Biochemist: A loop cysteine, flanked by glycine and alanine, marks this site on an archaeal ferredoxin. The binder is a nanobody.

Target: MADENQITQTVNEQSQQSSKKYKIEHDRPNCIGCAACAAVAPDFWTMHEDGKSDIVGCKTRDDEWEELDIEEKNYQVNKEAADSCPVNVIHITNKETGEKII

Starting binder: ELQLVESGGGLVQAGGSLTVSCAASGRFSSILFMGWSRQAPGKERELVAGINDLGIISYADTVKGRFTISRDNAKNTLYLQMNSLKPEDTAMYYCAAFASTETRPFGWYWGQGTQVTVSG

Structure prediction before any mutation:
């Protein structure tokens, strides 16, 4: 049971990782708490009780920036969330090309 | 539809004070954030102060300690008290709101701006 769950999770993570074309970065220290990203993309952004937003399922770096790799199908809604940010603290990079989109 | 109308701009000497106001009116369901942005000629618009629906306030570093944002929820009016004004504070000051209406999803609404000019 546990071994089967770990094997299944590992295969899913490897498959999902290879299909995750974009990286989202969030400069959380400079977030102003406008909640626009959470309203635009509620599956990916939530408001923390300190008034700032978090990326759901993110990794938090030592500098308190957050990051998450996403699949192409989730790019557009997160681009809209980034575009909605009035202080431009949400960034998206195409991992295949290295292009910094926003 | 939601309308934002700024007032209170004008000419003031360096070191002086000024309060600008933003009245929100019209049809809306929810306002999640209100704030003040400013734009000087040839520069990008920058958000200087904001307050969200939880009452959490933020300021740009360039105005911290000098500017105070407040909101009268009963009147849907946002205020920006600007003290110790400097010539570099000269800009068109725009009210912004992130809001929804009964017919439209959340989006940004902007006023037409009020000019603040700091001389001296």
């Amino acid at each position: 049971m546990a071994d089967e769950n770990q094997i299944t999770q590992t295969v899913n993570e490897q498959s999902q990782q290879s299909s995750k074309k974009y990286k989202i970065e969030h400069d959380r220290p400079n977030c102003i708490g406008c909640a626009a990203c959470a309203a635009v993309a509620p599956d990916f952004w939530t408001m923390h009780e300190d008034g700032k937003s978090d990326i759901v399922g993110c990794k938090t770096r030592d500098d308190e920036w957050e990051e998450l790799d996403i699949e192409e199908k989730n790019y557009q809604v997160n681009k809209e969330a980034a575009d909605s940010c009035p202080v431009n603290v949400i960034h998206i990079t195409n991992k295949e090309t290295g292009e910094k989109i926003i | 539809e939601l309308q934002l109308v700024e007032s209170g701009g004008g000419l003031v000497q360096a070191g002086g004070s000024l309060t600008v106001s933003c009245a929100a009116s019209g049809r809306f369901s929810s306002i999640l954030f209100m704030g003040w942005s400013r734009q000087a000629p040839g520069k990008e618009r920058e958000l200087v102060a904001g307050i969200n629906d939880l009452g959490i306030i933020s300021y740009a570093d360039t105005v911290k300690g000098r500017f105070t944002i407040s909101r009268d929820n009963a009147k849907n009016t946002l205020y920006l008290q600007m003290n110790s004004l400097k010539p570099e504070d000269t800009a068109m000051y725009y009210c912004a709101a992130f809001a929804s209406t009964e017919t439209r999803p959340f989006g940004w609404y902007w006023g037409q701006g009020t000019q603040v000019t700091v001389s001296g």

Structural biologist: That cysteine is target C34. Numbering runs sequentially along each chain, without an antibody scheme. All structures and binding effects here are computed rather than measured.

Biochemist: Binder F98, in CDR3, rests against target A36 and A39. What's the likely effect of F98L?

Structural biologist: Likely a loss in binding, so the starting design remains our baseline. The mutant has no reliable pose, but leucine may cover those helical alanines less well.

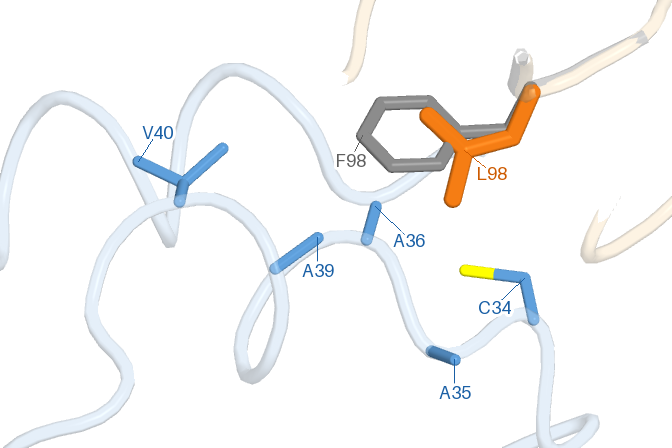
F98L beside target A36 and A39, with the old side chain gray, the new one orange and target residues blue. In every panel, a dashed line is a polar contact in that particular model; the text goes by what most predictions agree on, which may be fewer bonds.

Biochemist: In CDR1, F33 touches target I32 and C34; in CDR2, N52 hydrogen-bonds to target G33's backbone. CDR3's W108 meets target C34, A36, P86 and S84, bonding to S84's backbone. Would F33V/N52S/W108F compromise the hold?

Structural biologist: Yes, likely severely. No dependable pose emerges. Shrinking all three may sacrifice packing and hydrogen bonds, though I can't apportion blame.

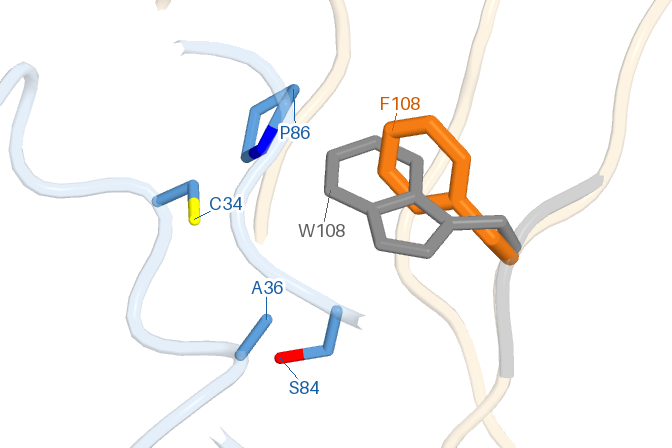
W108F laid onto the earlier pose, beside target C34, A36, S84 and P86.

Biochemist: Predict the consequence of F33Y/N52Y, at those same contacts with the target's I32–C34 loop.

Structural biologist: Probably much weaker engagement. The placement is uncertain; the added bulk might crowd the loop's backbone.

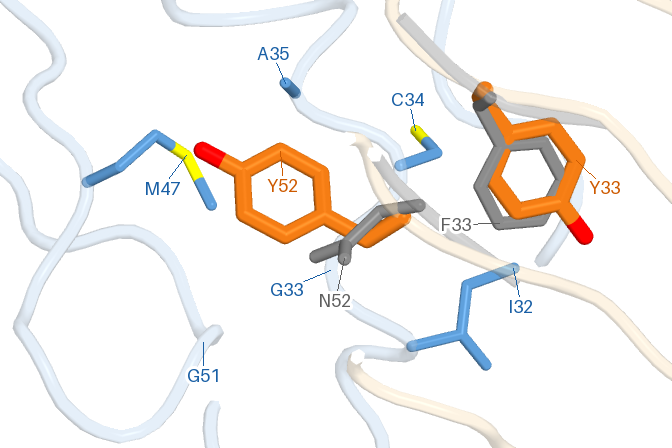
F33Y/N52Y near target I32, G33 and C34.

Biochemist: Returning to the ring on target A36 and A39, would F98N bind less well than the baseline?

Structural biologist: Yes, far less well in the prediction, with no trustworthy pose. A polar amide is presumably a poor partner for alanine methyl groups.

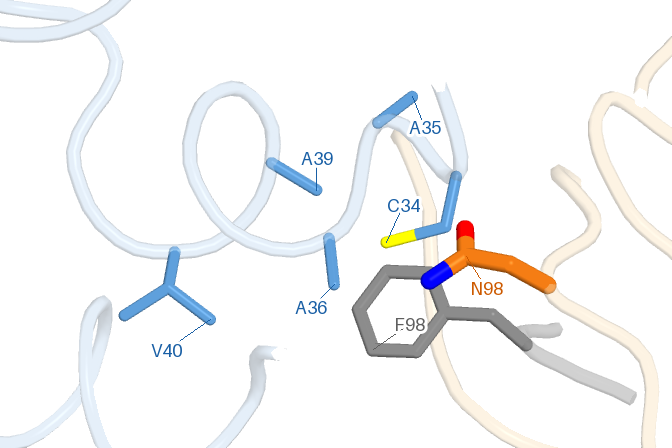
F98N near target A36 and A39.

Biochemist: CDR3's F106 shares target A39 with binder F98. What's the likely effect of F98S/F106L?

Structural biologist: Likely a loss in binding. The new contacts are unclear, but removing both rings may leave the target helix poorly covered.

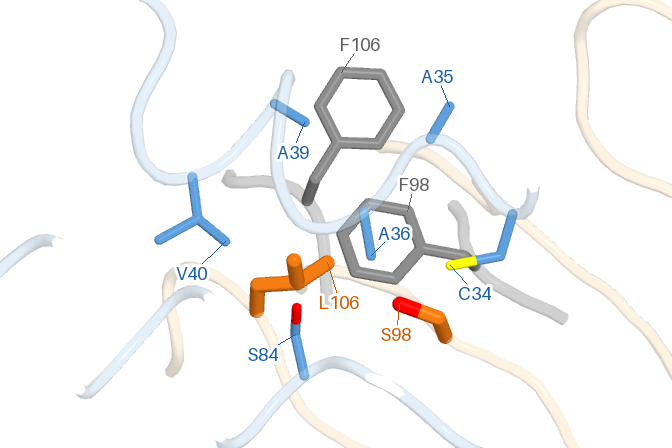
F98S/F106L near target A36, A39 and V40.

Biochemist: CDR1's L32 only grazes target C34, A35 and A39, while binder F106 leans on that A39. Would L32F/F106Y compromise the hold?

Structural biologist: Unlikely; it would probably tighten, making this the baseline. F32 merely brushes target C34, whereas Y106 meets target V40 and hydrogen-bonds to target E80. A hydroxyl suits a carboxylate, which may help, although neither replacement is tested alone.

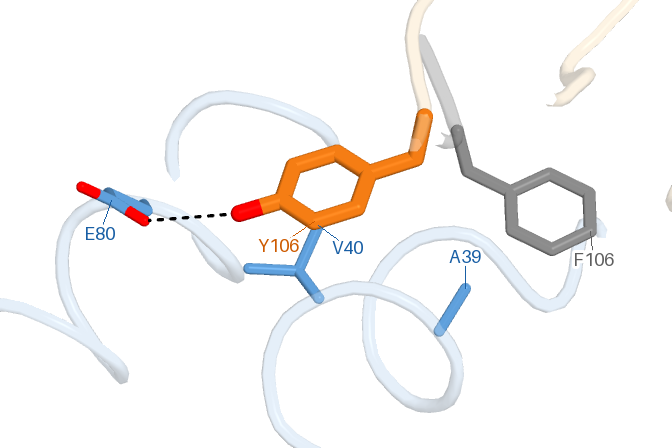
F106Y with target A39, V40 and E80.

Biochemist: CDR2's S58 touches target I32 and bonds to its backbone. F98 still covers target A36 and A39, and W108 covers target C34, A36 and P86 while bonding to S84. Predict the consequence of S58Y/F98T/W108M.

Structural biologist: Probably stronger engagement, and all three carry forward. The pose shifts: Y58 lies against target I32 and V87, T98 touches target A35 and hydrogen-bonds to C34's backbone, and M108 takes over target A36 and A39. Binder L54 also reaches target D50, and Y106 reaches target A38 and M47. Methionine covering the alanines may free position 98 for a polar role, but the credit belongs to the set.

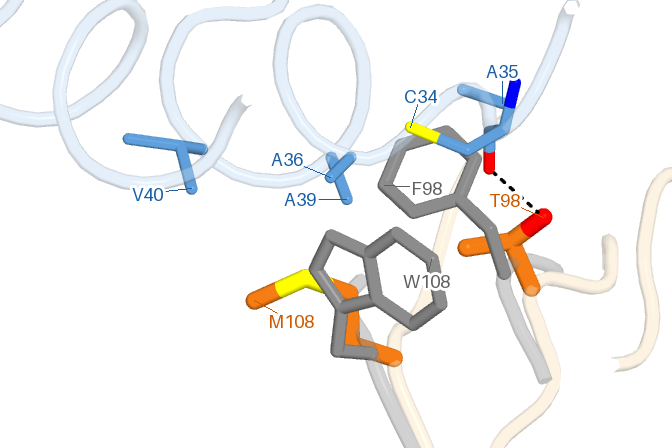
F98T/W108M near target C34, A35, A36 and A39, with the old binder laid onto the new pose.

Biochemist: F28, in CDR1, has no consistent target contact. Would F28T bind less well?

Structural biologist: No, it is predicted to bind better and becomes the baseline. T28 has no consistent contact either, so the contacts don't explain the gain.

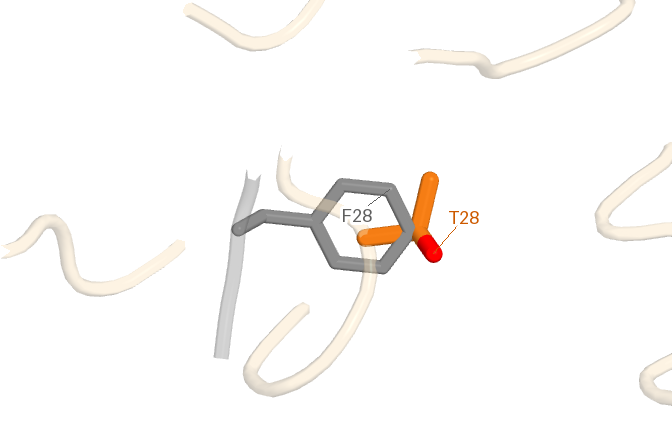
F28T with the old binder laid onto the new pose and no target residue close enough to draw.

Biochemist: T98 holds target C34's backbone and touches A35, while CDR3's G107 skims target A39. What's the likely effect of T98M/G107M?

Structural biologist: Likely a loss in binding. M98 spreads over target C34, A35, A36 and A39 without the hydrogen bond, and M107 finds no steady partner. I56 gains target K52 and Y106 gains target A35, but M108 loses its alanines. The methionines at 98 and 108 may compete for one surface.

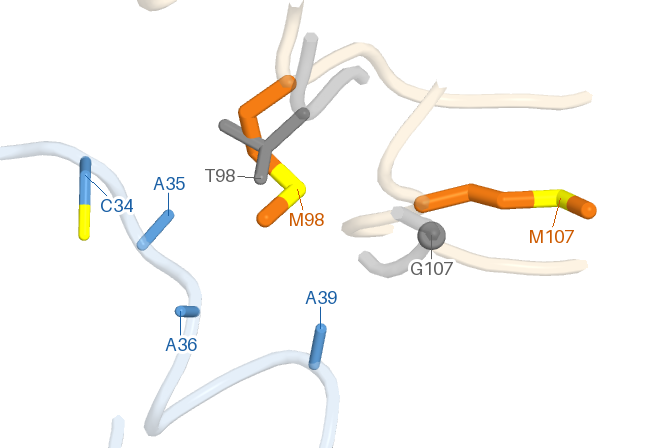
T98M/G107M beside target C34, A35, A36 and A39.

Biochemist: Y106 lies across target A38, A39 and M47, hydrogen-bonding to M47's backbone. Would Y106H compromise the hold?

Structural biologist: Yes, likely by a lot. Histidine keeps the alanines but loses target M47, though binder F32 picks up target A35. It is probably too short to reach where tyrosine's hydroxyl does.

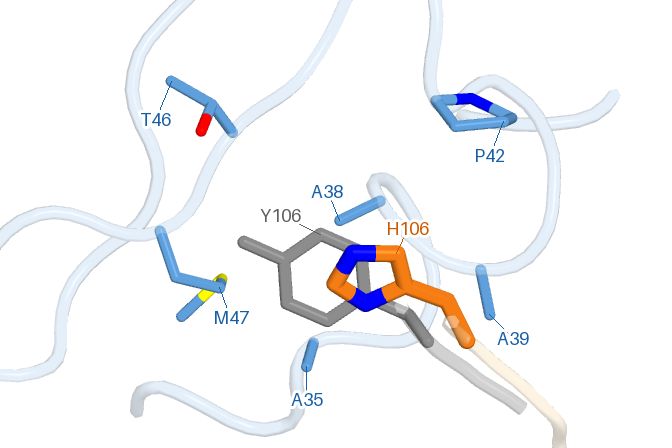
Y106H with target A38, A39 and M47.

Biochemist: S30 and F32 in CDR1, and I57 in CDR2, lack steady target contacts in the baseline. Predict the consequence of S30T/F32Y/I57P.

Structural biologist: Probably stronger engagement, giving a new baseline. Y32 grazes target G33 and A35, while T30 and P57 still lack partners. Binder F33 adds target G33, and Y106 adds target T46. The loops may settle more favorably, perhaps stiffened by proline, but the contributions can't be separated.

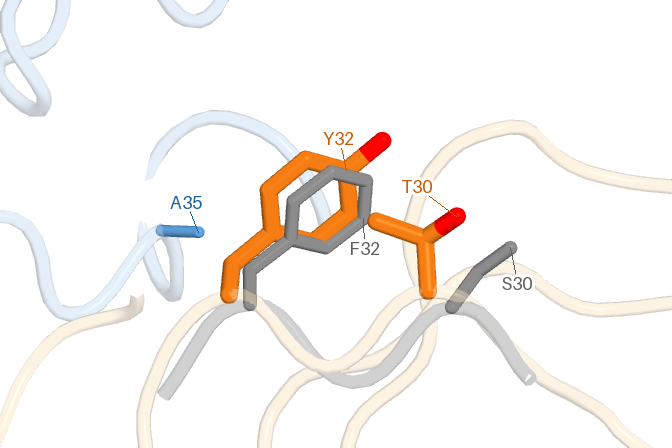
S30T/F32Y with target A35.

Biochemist: Y58 covers target I32 and V87, and M108 covers target A36 and A39. Would Y58H/M108W bind less well?

Structural biologist: Yes, it is expected to bind far less well. H58 keeps both partners, W108 keeps only A36, and binder R104 gains a hydrogen bond to target A39's backbone. Histidine may be too polar for its patch, or tryptophan may fit the shifted pose poorly.

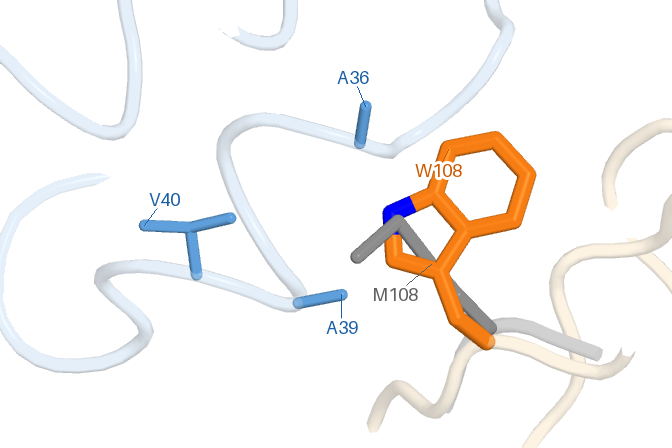
M108W beside target A36, A39 and V40.

Biochemist: Binder F33 sits against target I32, G33 and C34. What's the likely effect of F33W?

Structural biologist: Likely a loss in binding. Tryptophan keeps those partners, but Y106 loses its packing and hydrogen bond with target T46, and M108 loses target A39. The larger ring may nudge CDR3 out of place.

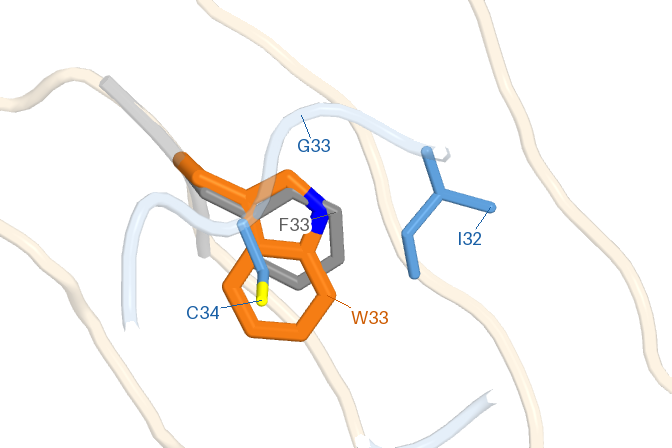
F33W against target I32, G33 and C34.

Biochemist: CDR2's D53 just brushes target G51. Would D53S compromise the hold?

Structural biologist: Unlikely; the hold would probably tighten, so S53 joins the baseline. Its contact with G51 stays faint, but binder Y32 now settles against target A35 and M47. Removing a negative charge near target E49 and D50 may ease repulsion.

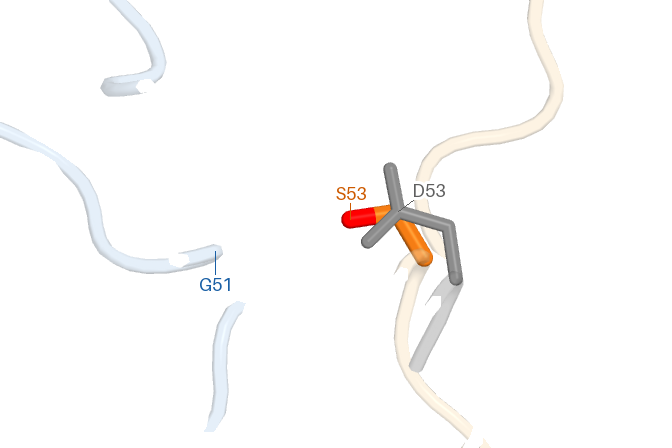
D53S beside target G51.

Biochemist: Alongside those Y32 contacts, Y106 spans target A38, A39, T46 and M47, hydrogen-bonding to the latter two, and G107 skims target A39. Predict the consequence of Y32R/Y106W/G107Q.

Structural biologist: Probably much weaker engagement, with no convincing pose. Losing both tyrosines may undo the fit around target M47, though glutamine could also strain a loop that had glycine's flexibility.

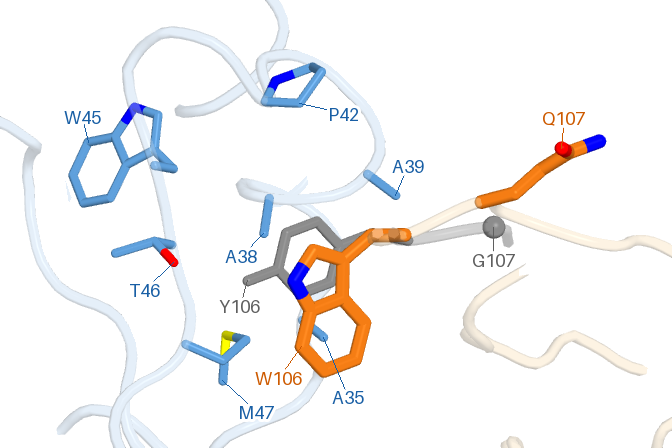
Y106W/G107Q near target A38, A39, T46 and M47.

Biochemist: With S53 in place, F33 still touches target I32, G33 and C34. Would F33W bind less well than this baseline?

Structural biologist: Yes, far less well by prediction. W33 retains the loop contacts, but binder Y32 loses target A35 and M47. Again, the extra bulk seems to cost contacts elsewhere.

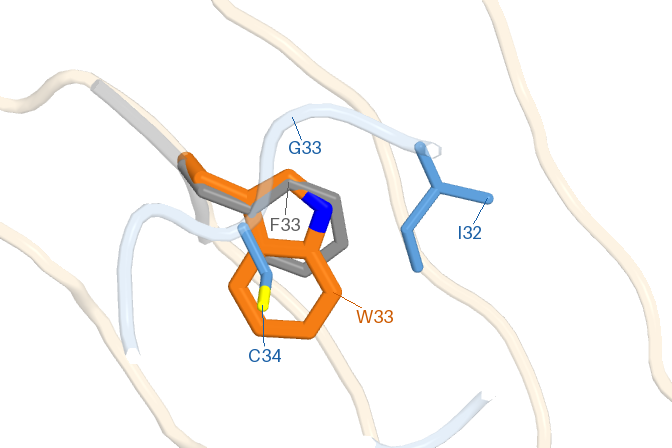
F33W beside target I32, G33 and C34.

Biochemist: With F33 on that target loop and Y106 bonded to target T46 and M47, what's the likely effect of F33M/Y106F?

Structural biologist: Likely a large loss in binding, and the mutant can't be placed reliably. Phenylalanine lacks the hydroxyl for those bonds, and methionine lacks a flat ring. Either could matter.

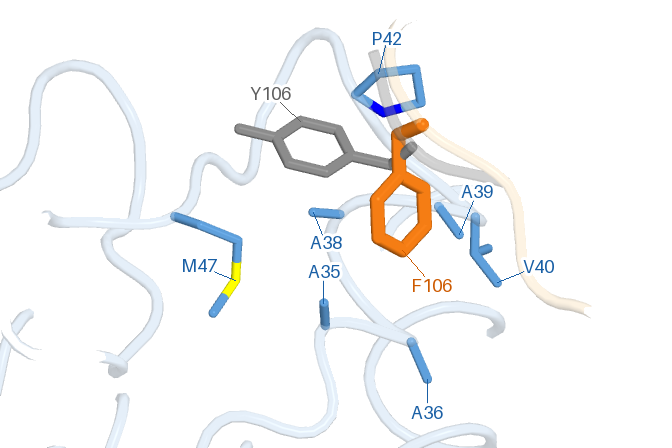
Y106F laid onto the earlier pose, near target A38, A39 and M47.

Biochemist: S53 brushes target G51, its CDR2 neighbor L54 rests on target D50, and G107 grazes target A39. Would S53T/L54S/G107S compromise the hold?

Structural biologist: Yes, likely weakening it. T53 and S107 keep the same faint contacts, S54 hydrogen-bonds to target D50's backbone, and binder N52 gains packing against target G33. The new bond may not repay the loss of leucine's packing, though the other replacements could contribute.

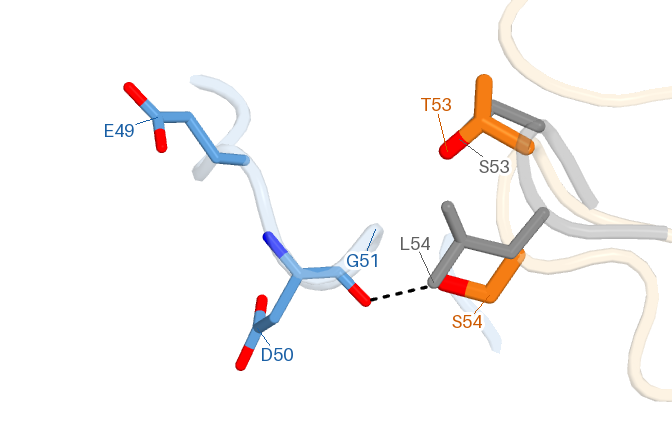
S53T/L54S beside target E49, D50 and G51.

Biochemist: Which design comes out best overall?

Structural biologist: The baseline established by D53S, predicted to bind far better than the start and with a confidently modelled interface. It carries F28T/S30T/L32Y/D53S/I57P/S58Y/F98T/F106Y/W108M.

Its sequence is: ELQLVESGGGLVQAGGSLTVSCAASGRTSTIYFMGWSRQAPGKERELVAGINSLGIPYYADTVKGRFTISRDNAKNTLYLQMNSLKPEDTAMYYCAATASTETRPYGMYWGQGTQVTVSG

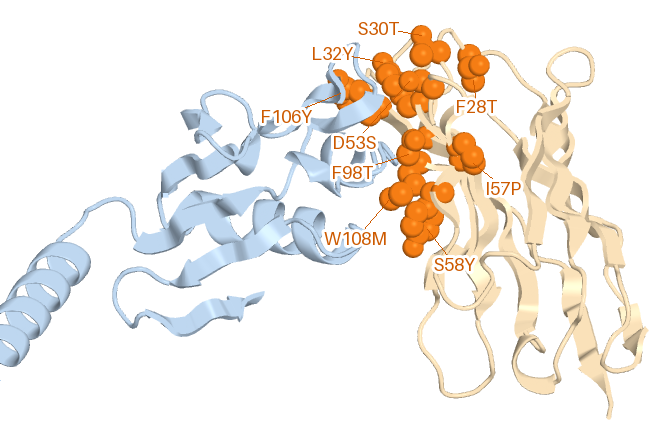
The final complex, with the target pale blue, the binder pale orange and side chains that differ from the start as orange spheres.

Biochemist: So what does this target want from a binder?

Structural biologist: The predictions favor closely fitted hydrophobic cover, with hydrogen bonds to exposed backbone. Around the cysteine loop, that means phenylalanine at binder 33, tyrosine at 58 over target I32 and V87, and framework L47 against target P86. In CDR3, they favor a small threonine at 98 bonding to target C34, accompanied by flexible methionine at 108 on target A36. Tyrosine at 106 supplies both a ring for target A38 and A39 and hydrogen bonds to target T46 and M47. Supporting these are Y32 on target A35 and M47, L54 on target D50, and a neutral serine at 53.

They disfavor tryptophan at binder 33, histidine at 106 and aspartate at 53, and every mutant that gives up Y106 is predicted to bind far worse. Context matters too: replacing F98 is favored only alongside S58Y/W108M, where another side chain takes over the target's alanines.